# A minibinder against GTP cyclohydrolase 1

Target sequence: MNDLFKQILEAIGENPQREGLLKTPERAATSLMELTEGYRMDIKDILNGAIFSAEATDMVVVKAIDYYSLCEHHLLPFFGQCHIAYLPQGKILGLSKFARIVDMFAKRLQVQENLTQHIAECIMAHTNARGVAVSMTGEHLCMQMRGARNHNASMTTSCMLGAFKDNMEFRAEFYDQIKA

Starting binder sequence: EPGSSPEFKKGMAQRLDLGVLLLAAAAKEAETKNLSEETKKERRADLEGFKRVARRVLKRFNISESAVPMLQ

A model of the two together, with the target as the first chain:
């Protein structure tokens, strides 16, 4: 893969030997592998020993998880923040694991709507929660690059499962907490 | 702070660099394969638009443009 990226530099008329580009082929190859590492992650390894018995039933909110992903249509980045809430029912998930679950799904070729849904479904399935809510904001550089009025554009997607889908008060509390 | 970690900044710079590289390759492909003039123009416009957005993202997250060699 490094040789392919070196050939790209030559084809566009650059000098791959200039100091600023000496490492570019290696960086491009490394970046692409890192951007797609979610395909090689296993949910069982992420969750190993991180699911705990708990009596708490009140909403747990994990907010402002930074993420970046790759649009499956253009292979260009989108990025933003992910906010997650769940209503525990006998089990809780270790705090550090939410970011890793987000990374597992975000480090793939993605559509933001599907990314949001996959995270929510994964958490619902592995915590036995009464409900899960996920909200994601994303800035898509493929949209922002195409015209002046699009340069501030962003997209918000959400997925509401279980009690969050059925109960407006849980949704309202979630949105209030992620604003705070 | 959102996007303030050194890891996030490095990863963002890498992604912007890759994005410029890929769009430059797509523009070159249109020239090499002699695709339509509409396609050539569109791919050139996409490349320049992405460079503009990349510079704005770098400024927003306080990342030096030198971290993205394809912008030089």
């Amino acid at each position: 893969m490094n040789d392919l990226f070196k050939q790209i530099l030559e084809a566009i008329g650059e000098n791959p030997q200039r100091e600023g580009l000496l490492k570019t082929p290696e960086r491009a190859a490394t970046s692409l592998m890192e951007l797609t590492e979610g395909y090689r992650m296993d949910i069982k390894d992420i969750l190993n020993g991180a699911i705990f018995s708990a009596e708490a039933t009140d909403m747990v909110v994990v907010k402002a998880i930074d993420y970046y992903s790759l649009c499956e249509h253009h292979l260009l980045p989108f990025f933003g923040q992910c906010h997650i809430a769940y209503l525990p029912q006998g089990k809780i998930l270790g705090l550090s694991k939410f970011a890793r679950i987000v990374d597992m799904f975000a480090k793939r070729l993605q559509v933001q709507e599907n990314l949001t849904q996959h995270i929510a479904e994964c958490i619902m399935a592995h915590t036995n929660a009464r409900g899960v809510a996920v909200s994601m904001t994303g800035e898509h550089l493929c949209m922002q690059m195409r015209g002046a009025r699009n340069h501030n554009a962003s997209m918000t997607t959400s997925c509401m499962l279980g009690a969050f889908k059925d109960n407006m008060e849980f949704r309202a509390e979630f949105y209030d907490q992620i604003k705070a | 702070e959102p996007g303030s970690s050194p890891e996030f900044k490095k990863g963002m710079a890498q992604r912007l660099d890759l994005g410029v590289l890929l769009l430059a390759a797509a523009a070159k492909e249109a020239e090499t394969k002699n695709l339509s003039e509409e396609t050539k123009k569109e791919r050139r416009a996409d490349l320049e638009g992405f460079k503009r957005v990349a510079r704005r993202v770098l400024k927003r997250f306080n990342i030096s443009e030198s971290a993205v060699p394809m912008l030089q």

The site on GTP cyclohydrolase 1 ran from a helical flank (F5, I12, L32, L35), across strands bearing Y68, P77 and F79, to a helical patch around L141 and M145. Binder helix 1 lay along the flank and strands, while helix 2 covered the patch. Nothing here was made or tested: all structures and binding effects are predictions.

## The two helices across the site

Step 1 changed P to A at position 2, R to K at 15, L to M at 22 and F to A at 50. Next to the starting design, the variant was predicted to bind far worse. It could not be placed reliably, perhaps because alanine removed the ring resting on target P77, L141 and M145.

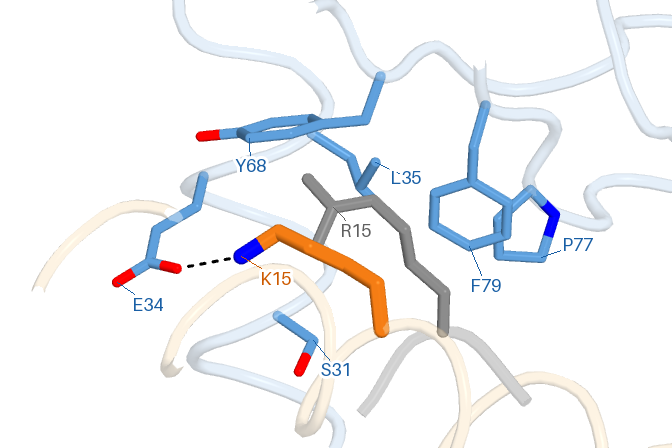
R to K at position 15 near target L35, Y68 and P77, with the old side chain gray, the new one orange and target residues blue. These views use one predicted model apiece and draw its polar contacts as dashes; some don't hold up in repeat predictions, and the text doesn't count them.

Step 2 changed Q to N at position 14 and F to L at 61. The computed outcome was a complex of about the same stability. Position 14 traded contact with target S31 for a hydrogen bond to target E34, while position 61 lost steady contact with target F79. These effects may have offset each other, and neither mutation was kept.

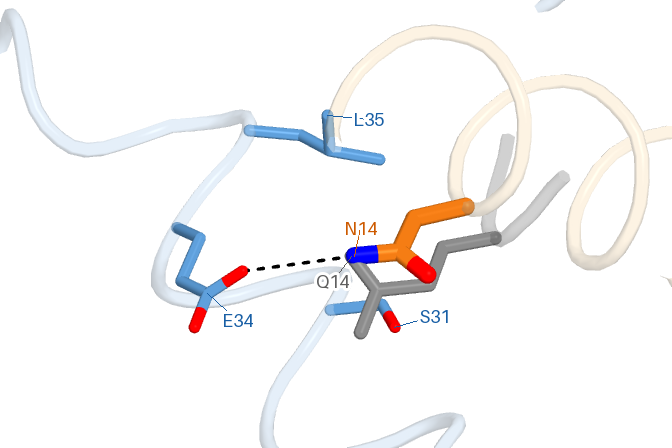
Q to N at position 14, with target S31, E34 and L35.

Step 3 changed M to L at position 12, Q to R at 14, A to W at 25 and K to L at 28. The variant lost much of its predicted affinity. Its placement was uncertain, though tryptophan may have been too bulky where alanine had grazed target I12.

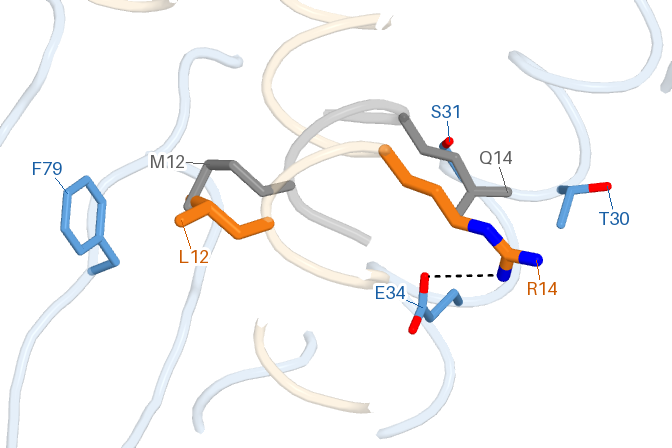
Q to R at position 14 and M to L at 12, with target S31, E34 and F79.

Step 4 changed G to Y at position 3, L to T at 23, G to I at 49 and V to F at 53. Modelled recognition of the target was far poorer, and no dependable pose emerged. Positions 23, 49 and 53 had all bordered target M145, so the larger side chains at 49 and 53 may have crowded it.

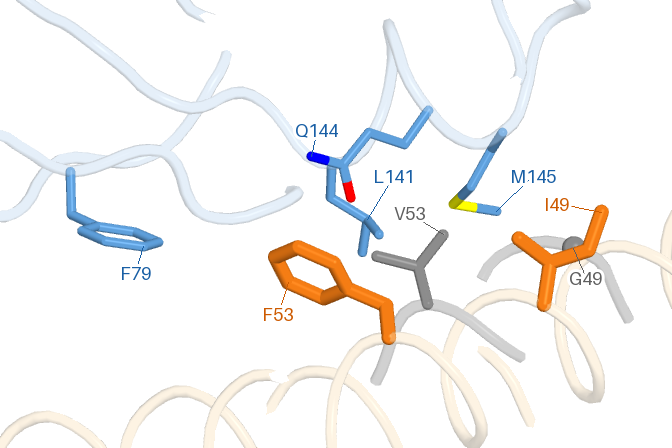
V to F at position 53 and G to I at 49, with target L141, Q144 and M145.

## The strands and the helical flank

Step 5 changed P to S at position 2, F to H at 8, R to L at 15 and V to F at 57. The prediction was a probable improvement, and this became the running best. Binder L15 kept arginine's contacts with target L35, Y68 and P77 and added S69, L70 and F79, a largely nonpolar setting that plausibly suited an uncharged side chain. Binder H8 added target Y67, and binder F57 added target E139 and Q144, so no single mutation could be credited.

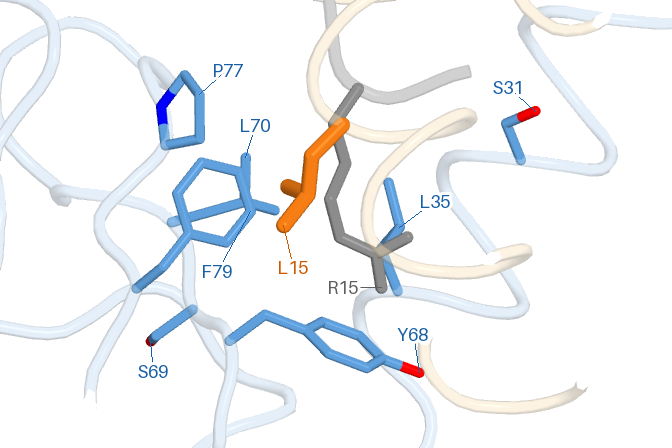
R to L at position 15, with target L35, Y68, L70, P77 and F79.

Step 6 changed L to F at position 18 and T to Y at 32. Against the running best, the variant was expected to bind far worse. Binder F18 reached target L32 as well as F5, but binder Y32 lost threonine's hydrogen bond to the target I12 backbone. The salt bridge from binder D17 to target R27 also disappeared, suggesting that the larger rings unsettled this flank.

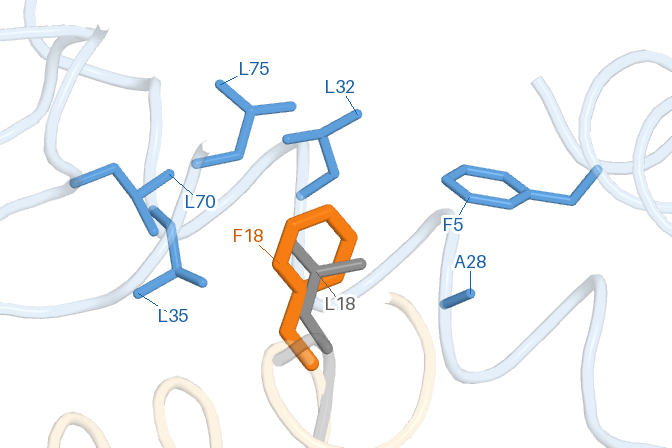
L to F at position 18, with target F5, A28 and L32.

Step 7 changed L to W at position 23 and V to T at 53. The predicted outcome was a greatly destabilized complex, with no trustworthy pose. Both original residues had touched target M145, whose greasy surroundings may have suited neither a bulky indole nor a hydroxyl.

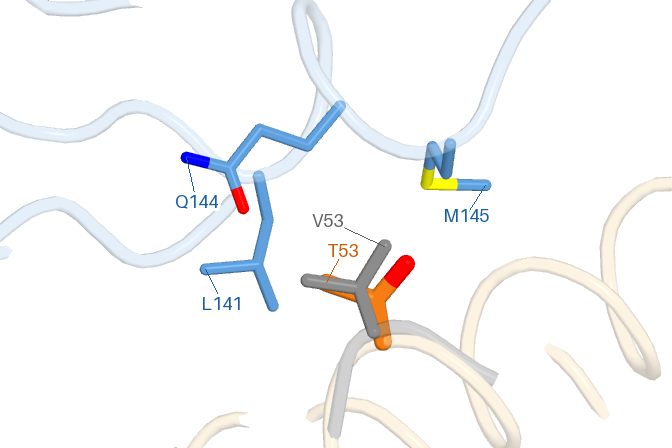
V to T at position 53, with target L141, Q144 and M145.

Step 8 changed L to H at position 18, G to I at 19, L to S at 21 and K to E at 28. Computed affinity fell sharply, and the binder had no clear placement. Both leucines had lain against target F5, so their polar replacements probably gave up hydrophobic contact.

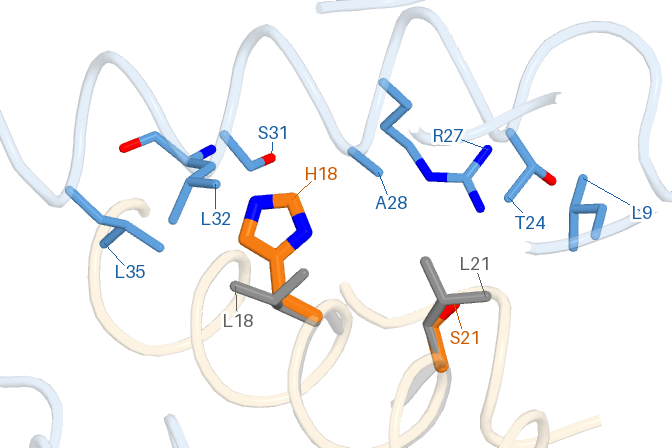
L to H at position 18 and L to S at 21, laid onto the earlier pose near target L9, T24, A28 and L32.

Step 9 changed G to L at position 11 and E to A at 29. Predicted recognition was far poorer, leaving the pose unresolved. Glycine had brushed target L35 and Y68, where leucine may not have fitted, while alanine shortened a side chain that had touched target I12.

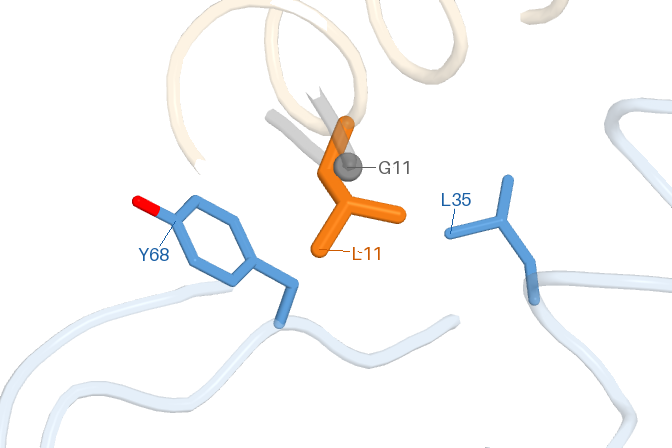
G to L at position 11, with target L35 and Y68.

## The M145 patch and the middle of helix 1

Step 10 changed E to D at position 29 and F to Y at 50. The model indicated a probable impairment. Position 29 still touched target I12, and position 50 still met target P77, L141 and M145, so the contacts did not explain the result.

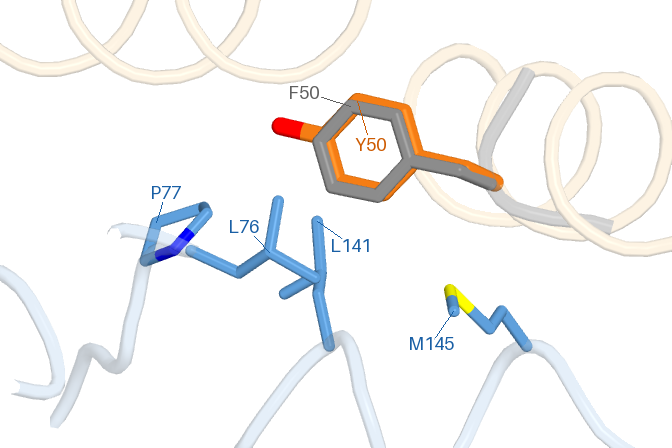
F to Y at position 50, with target P77, L141 and M145.

Step 11 changed L to I at position 15 and V to I at 53. Beside the running best, the variant was predicted to bind far worse, and it found no convincing pose. Isoleucine branches next to the backbone, which may have fitted poorly by target Y68 and P77, while its extra carbon at 53 may have crowded target M145.

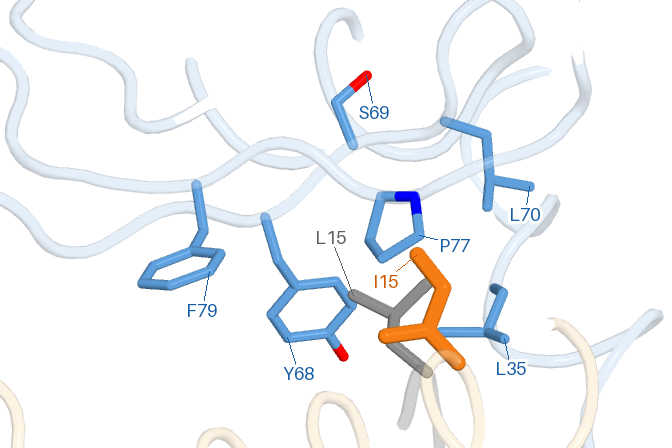
L to I at position 15, with target L35, Y68, L70 and P77.

Step 12 changed K to F at position 10 and L to E at 21. The modelled outcome was a much less stable complex of uncertain geometry. The mutations removed the lysine paired with target E34 and put a charge where leucine had met target F5 and T24, and either could have been costly.

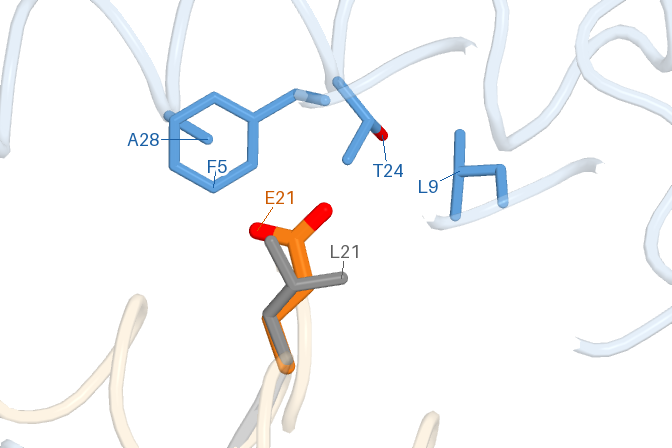
L to E at position 21, laid onto the earlier pose near target F5, L9 and T24.

## The strand surface around Y68 and F79

Step 13 changed S to P at position 2 and H to F at 8, restoring both starting residues. The variant gained greatly in predicted affinity and became the running best. Binder P2 only skimmed target D66 and Q81, while binder F8 met target D66 and Y68 without histidine's contact to Y67. A less polar ring may have suited target Y68, though proline's share was not isolated. In hindsight, the gain in step 5 probably came from position 15, 57 or both.

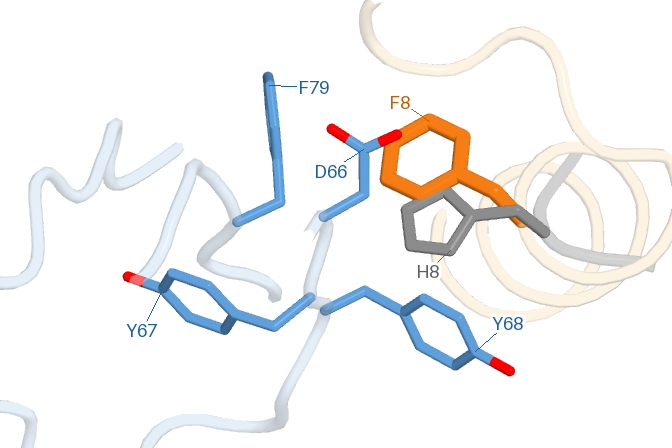
H to F at position 8, with target D66, Y67 and Y68.

Step 14 changed F to M at position 8, L to P at 18, A to E at 25 and F to Y at 57. Computed recognition was far poorer. Binder Y57 added hydrogen bonds to target E139 and Q144, but the pose shifted, breaking the links from binder G3 to target D66 and binder K10 to target E34. Proline may have distorted helix 1.

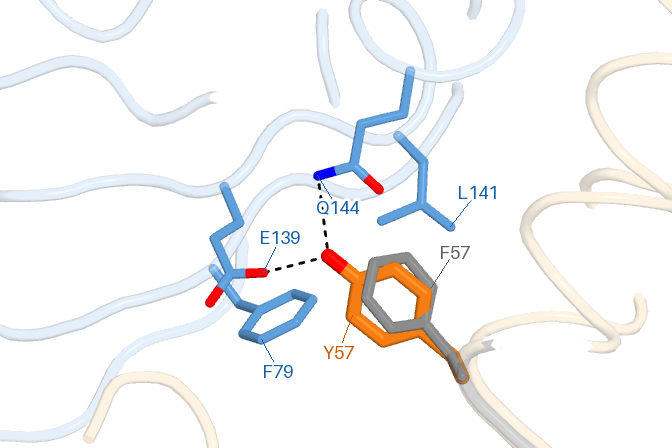
F to Y at position 57, with the old binder laid onto the new pose near target F79, E139, L141 and Q144.

Step 15 changed L to M at position 15 and F to V at 57. The prediction was a probable improvement, and both mutations were kept. Binder M15 retained target L35, Y68, L70 and P77 and added S69, perhaps because its flexible chain followed the surface more closely. Binder V57 touched target F79 and L141, as phenylalanine had.

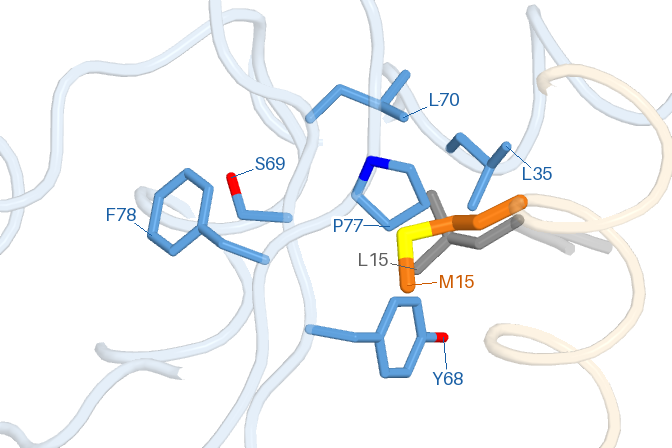
L to M at position 15, with target L35, Y68, S69, L70 and P77.

## The whole interface

This last variant was the best overall: EPGSSPEFKKGMAQMLDLGVLLLAAAAKEAETKNLSEETKKERRADLEGFKRVARRVLKRFNISESAVPMLQ

It differed from the start only by R to M at position 15, yet was predicted to bind far better, with a confidently modelled interface. That comparison isolated the benefit of methionine over arginine.

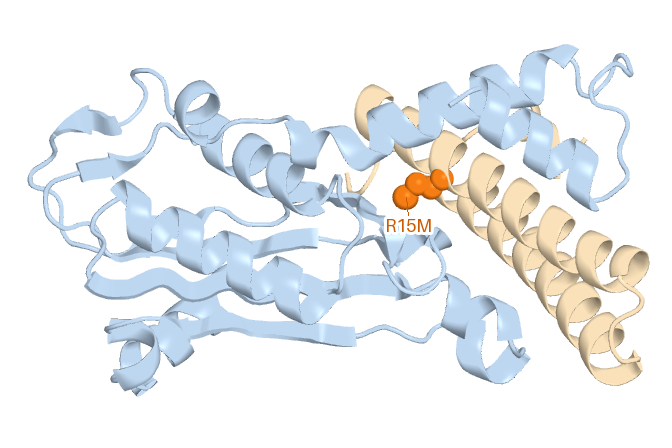
The final complex, with the target pale blue, the binder pale orange and the side chain that differs from the start as orange spheres.

Most clearly, the predictions favor a flexible, nonpolar side chain at binder position 15, against target L35, Y68, L70 and P77. Around it, they favor keeping binder F8 on target Y68, binder L18 and L21 on target F5, and binder L23, F50 and V53 around target M145, with valine sufficient at 57. The best design also held salt bridges from binder E7, K10, D17, D46 and R60 to target K107, E34, R27, R146 and E139, respectively.

The predictions argue against bulk at binder positions 11, 25 and 49, polar replacements for the interface leucines, proline within helix 1, and the substitutions tried at 50 and 53. Each of these came with other mutations, so the warnings are less certain than the preference at position 15.